# Redesigning a minibinder for a UPF0102 protein

Our target is the UPF0102 protein SAMN04515663_101604, from Gammaproteobacteria.

Target sequence: MAGPVKLPRSNKDSGSEAEKQAAHWLTEQGLIVVARNFRCRQGEIDLIMQDGDTLVFTEVRWRSNPSHGGALASVDHHKQRRLILAARHYLGRHPQYHDRPCRFDVLGMEPDNNNTVRYQWIQNAFYSE

Starting binder: EELFKLTEEQKKRYEKLGEELLEKHGKRYPLVPREVKEEGVEFLVIAATYYVGRGLSYEETKRELEKIMIEELELEQEEEEEKRR

The predicted pose of the binder on its target:
């Protein structure tokens, strides 16, 4: 689904704007925002969403050059490992969620020809045990 | 309403476990600074709160914490190696 895009002006602005657009788009898909930009020493989580009973740890990826053929499978394994550690940290600090199933999603965002955003949402993009 | 927390005795027990796991595994990761290793032990107590809150036994929690420590040490060591190349 395509939506309006706001071009980033800096690294700080680009991350914040992409996350806001991603959060909005995911709420249109029926998810509820739980938290944004959670950080700890072990890593960071762009978005934490709720999909029914499921807590969804979401990595947001902005792809300024979609022609490279990279699917959302291009999420760095190092980043995946950091995201998993950050999720464990979050869950340890928020025991109200300890009964919730969890999953890890990747939301790709790339520009479209009409100054809109094309979204590629991969649910359960990787696993943690 | 009260959120689940470890008792002080449980906290001390998992801190001791974290130190034991660091003793067991930490020497394999010499580039990881001591302060980062110590923060990793603090993180394990936070992670233990989650697992204990889900009802895992001590032994089940220990296995999960060991996996976490190894993963964190590997990532920190890899990052230090990259900085020094």
């Amino acid at each position: 689904m395509a939506g309006p895009v706001k071009l980033p002006r800096s690294n700080k602005d680009s991350g914040s704007e992409a996350e806001k657009q991603a959060a909005h788009w995911l709420t249109e898909q029926g998810l509820i925002v739980v938290a944004r930009n959670f950080r700890c020493r072990q890593g960071e989580i762009d978005l934490i969403m709720q999909d029914g009973d499921t807590l969804v740890f979401t990595e947001v990826r902005w792809r300024s050059n979609p022609s490279h053929g990279g699917a959302l499978a291009s999420v760095d394994h190092h980043k995946q490992r950091r995201l998993i550690l950050a999720a464990r940290h979050y869950l340890g600090r928020h025991p109200q969620y300890h009964d919730r199933p969890c999953r890890f999603d990747v939301l790709g965002m790339e520009p479209d020809n009409n100054n809109t955003v094309r979204y590629q949402w991969i649910q359960n993009a990787f696993y943690s045990e | 309403e009260e959120l689940f927390k470890l008792t002080e005795e449980q906290k001390k027990r998992y801190e001791k476990l974290g130190e034991e796991l660091l003793e067991k595994h930490g020497k394999r990761y010499p580039l990881v600074p001591r302060e980062v290793k110590e923060e990793g032990v603090e993180f394990l107590v936070i992670a233990a709160t989650y697992y204990v809150g889900r009802g895992l036994s001590y032994e089940e929690t220990k296995r999960e914490l060991e996996k976490i420590m190894i993963e964190e040490l590997e990532l920190e060591q890899e990052e230090e190696e990259e900085k020094r190349r």

Every structure and outcome here comes from a computer's prediction, not from a measurement at the bench.

## Step 1: Methionine 69 to phenylalanine

Let's begin in the binder's third helix, where Met69 has no steady contact with the target. If we change it to phenylalanine, the complex is predicted to form about as readily. The ring finds no lasting partner either, which probably explains the indifference. The starting design remains our parent, the one we build on.

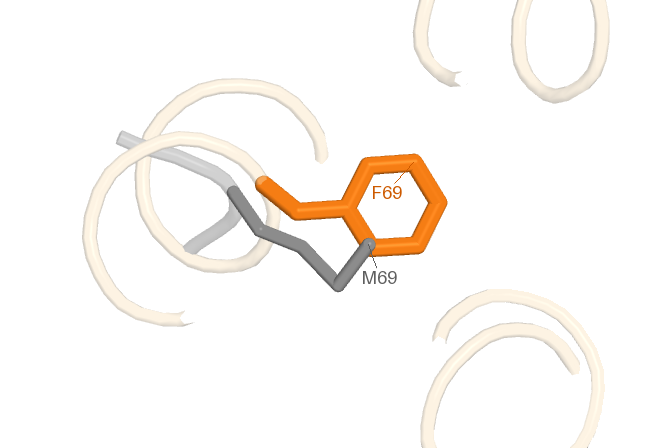
Methionine 69 to phenylalanine, with the old side chain gray and the new one orange; target residues, blue in these close-ups, are too distant to appear here. In every panel, a dashed line is a polar contact in that particular model; the text goes by what most predictions agree on, which may be fewer bonds.

## Step 2: Glutamate 79 to glutamine

Further along that helix, Glu79 rests against the target's His78, hydrogen-bonds to it, and forms a salt bridge with Arg82. With glutamine here, the modelled binder grips far worse, and it can no longer be placed reliably. Glutamine keeps the shape but drops the charge, so the salt bridge likely matters. We keep the parent.

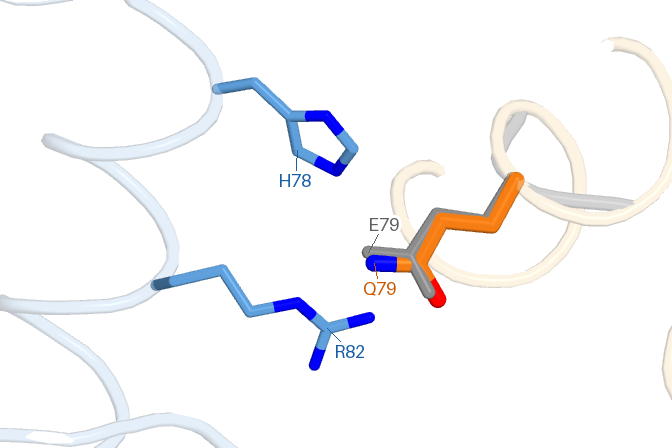
Glutamate 79 to glutamine, overlaid on the parent's pose beside target His78 and Arg82.

## Step 3: Glutamate 79 to arginine

Now we give that same partner of target His78 and Arg82 a positive charge. In the model, arginine leaves the binder far worse at binding. There is no trustworthy structure to inspect, but repulsion from Arg82 is a reasonable guess. Glutamate stays.

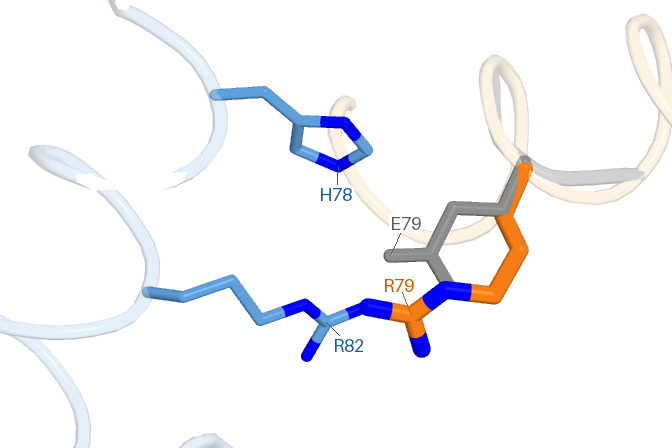
Glutamate 79 to arginine, overlaid on the parent's pose beside target His78 and Arg82.

## Step 4: Arginine 54 to leucine

Over in the binder's second helix, Arg54 lies against the target's His98 and hydrogen-bonds to its backbone. When we substitute leucine, predicted binding suffers, and the docking becomes uncertain. A leucine side chain is shorter and cannot donate a hydrogen bond; either could be the trouble. We keep arginine.

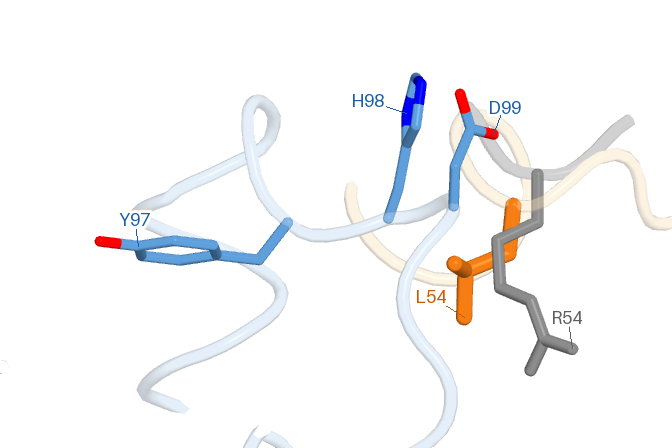
Arginine 54 to leucine, set on the parent's pose near target Tyr97, His98 and Asp99.

## Step 5: Isoleucine 68 to methionine

Back in the third helix, Ile68 leans on the target's Arg88. The predicted effect of methionine on binding is positive. Met68 touches the same arginine, while the binder's Glu74 loses its salt bridge to target Arg81, so the contacts alone don't explain the gain. Perhaps a flexible, unbranched chain fits better along Arg88. This becomes the parent.

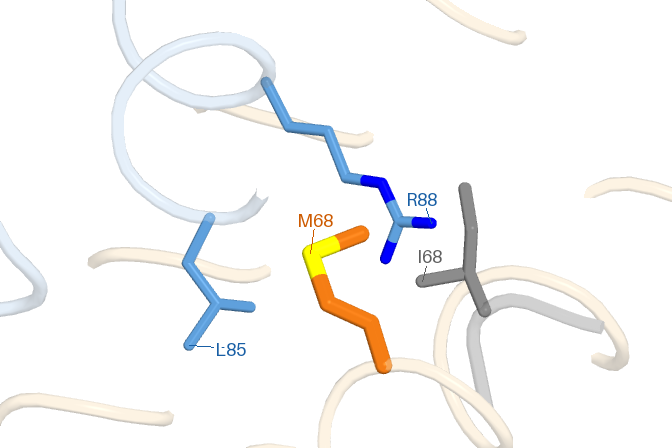
Isoleucine 68 to methionine, with target Leu85 and Arg88.

## Step 6: Phenylalanine 43 to tyrosine

Phe43, in the second helix, nestles among the target's Gln42, Leu85, Arg88 and His89. If it becomes tyrosine, the complex is expected to form far less readily, and no dependable arrangement emerges. Notice that we add only a hydroxyl. The site may lack room for it, or a partner to bond with it. The parent stands.

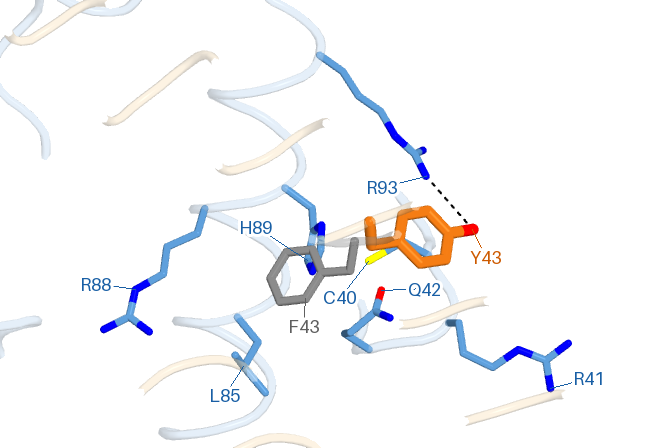
Phenylalanine 43 to tyrosine, among target residues including Gln42, Leu85, Arg88 and His89.

## Step 7: Glutamate 72 to aspartate

In the third helix, Glu72 touches the target's Gln42 and hydrogen-bonds to it. With aspartate, the predicted grip is far worse, and the binder's placement is unclear. The charge is unchanged but the chain is a carbon shorter, which suggests that this position needs reach. We drop the replacement.

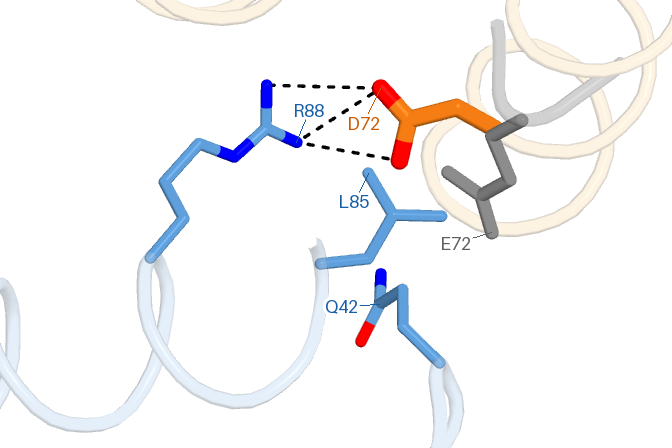
Glutamate 72 to aspartate, with target Gln42, Leu85 and Arg88.

## Step 8: Isoleucine 46 to glutamate

Ile46, in the second helix, covers the target's His89, Gly92 and Arg93. In the model, glutamate leaves the binder worse at binding. Glu46 does form a salt bridge with Arg93, but it lets go of His89 and Gly92. The binder's Phe43 also slips off target Leu85 and Arg88, and its Leu3 off target Gln96. Apparently the charge pair can't repay the lost packing, so isoleucine stays.

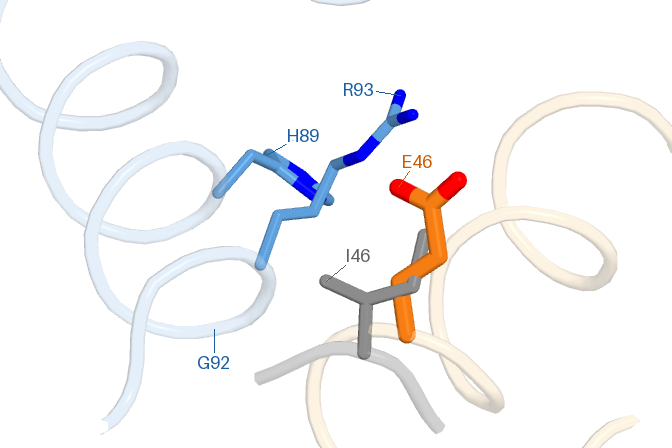
Isoleucine 46 to glutamate, with target His89, Gly92 and Arg93.

## Step 9: Glutamate 1 to methionine and glutamate 64 to lysine

Glu1, in the binder's opening loop, only grazes target His98, and Glu64, in the third helix, has no steady target partner. With methionine and lysine in their places, predicted binding suffers badly, leaving no reliable pose. Such sparse contacts don't explain it. Losing negative charge may hurt against an arginine-rich site, but we can't single out either replacement, and we keep neither.

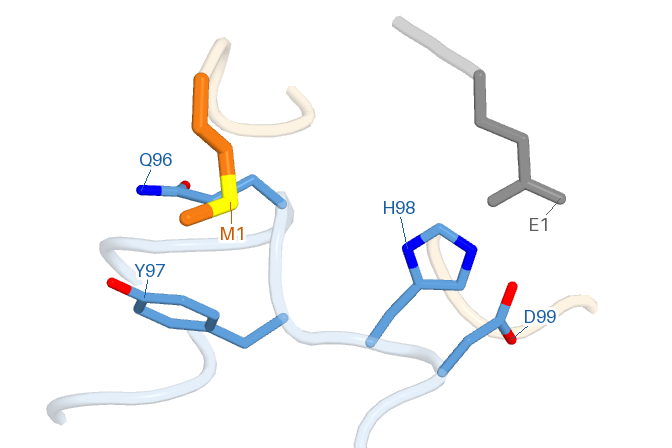
Glutamate 1 to methionine, set on the parent's pose near target Gln96, Tyr97, His98 and Asp99.

## Step 10: Glutamate 79 to leucine

In the current parent, Glu79 touches target His78 and pairs with Arg82. The computed effect of leucine on binding is strongly negative, and the model settles on no convincing complex. Glutamine, arginine and leucine all lack the negative charge, and that is their likeliest shared problem. We hold on to glutamate.

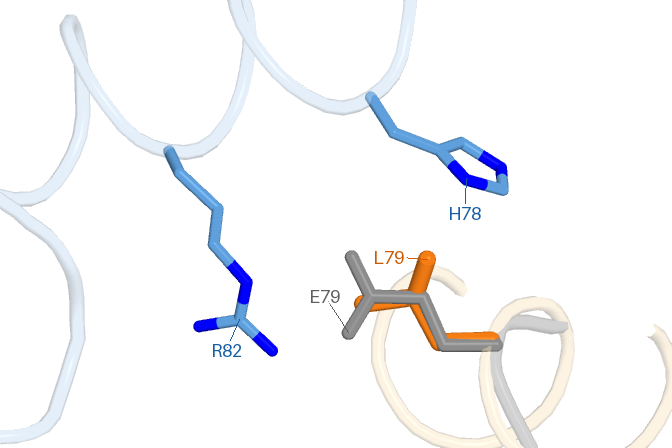
Glutamate 79 to leucine, overlaid on the parent's pose beside target His78 and Arg82.

## Step 11: Phenylalanine 43 to threonine and leucine 75 to tyrosine

Recall that Phe43 meets target Gln42, Leu85, Arg88 and His89. The binder's Leu75, in the third helix, sits against target His78, Arg81 and Arg82. If we make both replacements, the complex is predicted to form far less readily, with its geometry unresolved. Threonine may leave a gap, or tyrosine may crowd its neighbours; this step can't separate the two. Both are set aside.

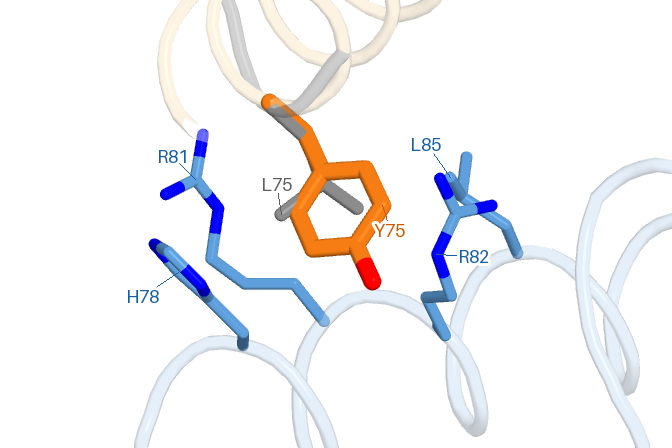
Leucine 75 to tyrosine, set on the parent's pose among target His78, Arg81, Arg82 and Leu85.

## Step 12: Leucine 75 to alanine

Suppose we trim Leu75 where it meets target His78, Arg81 and Arg82. With alanine, the modelled binder grips far worse and has no secure position. Arginines offer greasy stems as well as charged tips, and a methyl group is probably too small to pack against them. Leucine stays.

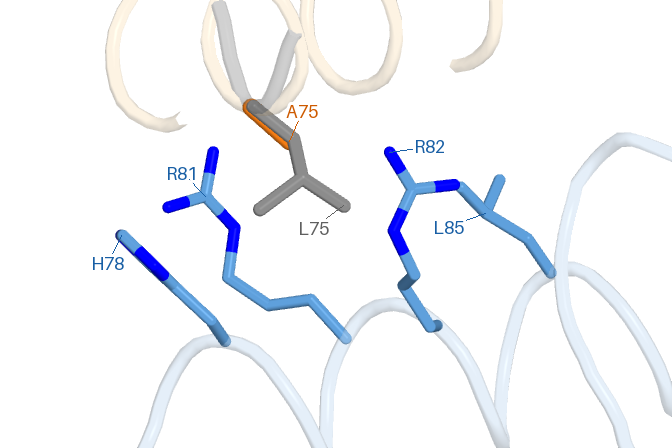
Leucine 75 to alanine, set on the parent's pose among target His78, Arg81, Arg82 and Leu85.

## Step 13: Glutamate 19 to arginine

We turn to the binder's first helix, where Glu19 makes no lasting contact with the target. In the model, arginine leaves the binder better at binding. Arg19 has no steady target partner either, so the interface offers no explanation; an effect on the binder's own fold is conceivable. The new parent carries Arg19 along with Met68.

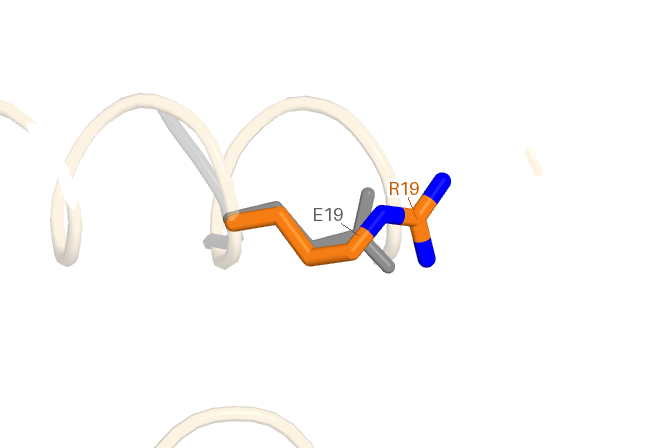
Glutamate 19 to arginine, with no target residue near enough to draw.

## Step 14: Phenylalanine 43 to lysine

Here we put a flexible, charged chain where Phe43 contacts target Gln42, Leu85, Arg88 and His89. Predicted binding suffers greatly, and we get no credible pose. Lysine probably sacrifices the ring's broad packing while bringing positive charge close to Arg88. The parent is unchanged.

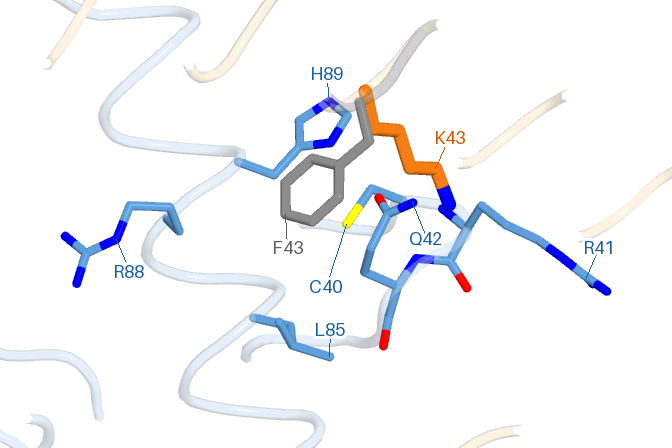
Phenylalanine 43 to lysine, overlaid on the parent's pose among target residues including Gln42, Leu85, Arg88 and His89.

## Step 15: Leucine 75 to tyrosine

This time tyrosine comes alone, replacing Leu75 against target His78, Arg81 and Arg82. Its predicted effect on binding is strongly negative, and the docking is uncertain. So this replacement is damaging even without threonine at 43. Taken with alanine, it suggests a space suited to a medium-sized nonpolar chain. We keep leucine.

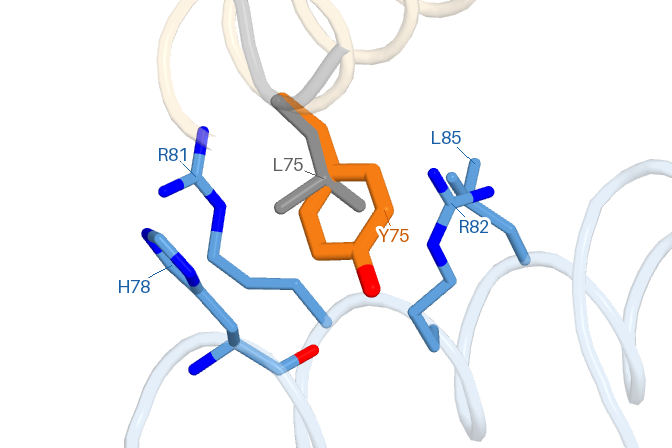
Leucine 75 to tyrosine, overlaid on the parent's pose with target His78, Arg81, Arg82 and Leu85.

## Step 16: Isoleucine 46 to alanine and glutamate 79 to aspartate

Next we shorten both Ile46, which lies across target His89, Gly92 and Arg93, and Glu79, which pairs with target Arg82. The complex is expected to form far less readily, and its contacts can't be read with confidence. Lost packing, an overstretched salt bridge, or both could be responsible. Neither replacement goes forward.

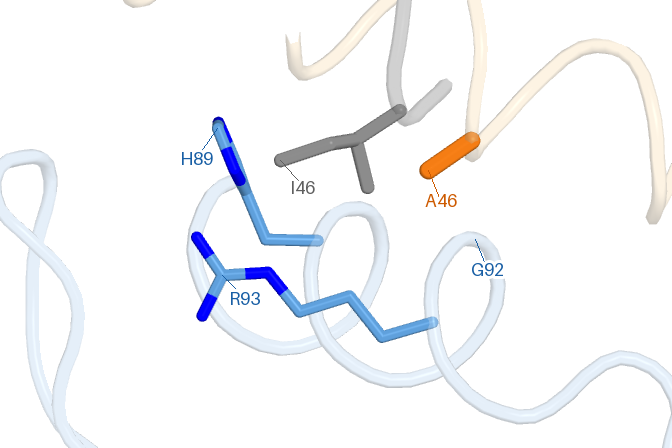
Isoleucine 46 to alanine, with target His89, Gly92 and Arg93.

## Step 17: Glutamate 76 to glutamine

Glu76, in the third helix, also forms a salt bridge with the target's Arg82. With glutamine, the predicted grip is far worse, and no clear pose remains. This echoes position 79: Arg82 seems to favor negative charge from both binder positions. We keep the parent.

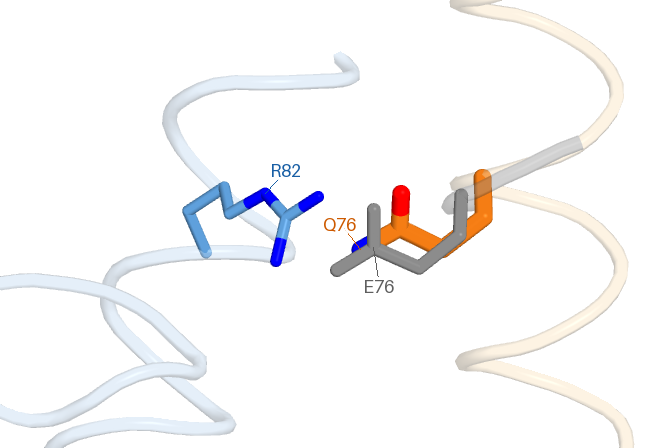
Glutamate 76 to glutamine, with target Arg82.

## Step 18: Phenylalanine 43 to arginine

What about arginine in place of the ring that touches target Gln42, Leu85, Arg88 and His89? In the model, it leaves the binder far worse at binding. Arg43 keeps target Gln42 and His89 and reaches Arg41, but abandons Leu85 and Arg88. The binder's Glu39 loses its packing and salt bridge with target Arg41, and its Met68 loses Arg88, although its Glu79 gains a hydrogen bond to target His78. Positive charge among arginines probably unsettles the whole patch. Phenylalanine stays.

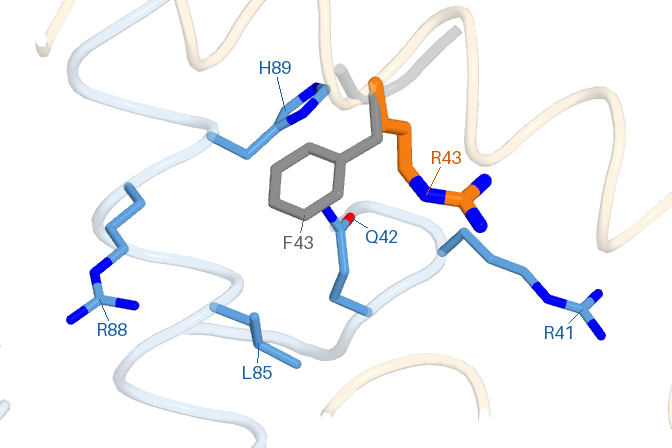
Phenylalanine 43 to arginine, with target Arg41, Gln42, Leu85, Arg88 and His89.

## Step 19: Glycine 53 to alanine and glutamate 72 to tyrosine

Gly53, in the second helix, just brushes target His98, while Glu72 now hydrogen-bonds to target Gln42 and touches Leu85. With alanine and tyrosine in their places, predicted binding improves greatly. Ala53 settles against His98, and Tyr72 lies along target Arg41 and Gln42, without the old hydrogen bond. The binder's Thr49 now reaches target Pro95, and its Glu79 gains a hydrogen bond to target His78 as its Glu78 loses one. Fuller packing is a plausible reason, though we can't credit either replacement alone. We keep both.

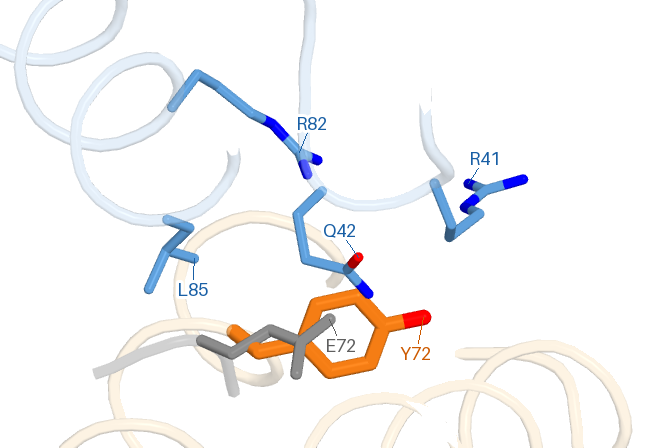
Glutamate 72 to tyrosine, with target Arg41, Gln42, Arg82 and Leu85.

## What this target wants

That brings us to our best design, predicted to bind far better than the start. It carries Arg19, Ala53, Met68 and Tyr72.

Final binder: EELFKLTEEQKKRYEKLGRELLEKHGKRYPLVPREVKEEGVEFLVIAATYYVARGLSYEETKRELEKMMIEYLELEQEEEEEKRR

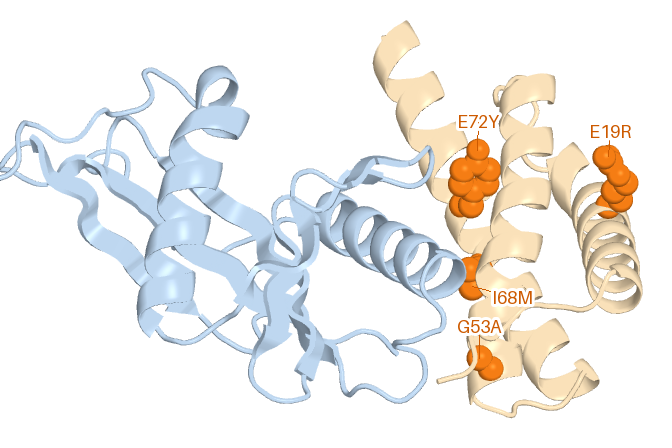
The whole final complex, with the target pale blue, the binder pale orange, and side chains that differ from the start as orange spheres.

So what should you take away? The predictions favor closely fitted packing beside an acidic stretch. On the binder, that means phenylalanine at 43 against target Leu85, Arg88 and His89, isoleucine at 46 over target Gly92, and leucine at 75 between target His78, Arg81 and Arg82. Methionine is preferred to isoleucine at 68, and arginine to leucine at 54. Alanine at 53 and tyrosine at 72 are favored as a pair, and arginine at 19 helps for reasons the contacts don't reveal.

The predictions also favor glutamates at binder positions 76 and 79, facing target Arg82. The binder's Glu71, Glu74 and Glu78 pair with target Arg81, though no step tests them. Finally, the models advise against neutralizing 76 or 79, shortening 72, making 75 much smaller or bulkier, and putting charge at 43 or 46. At 43, even an extra hydroxyl is predicted to be costly.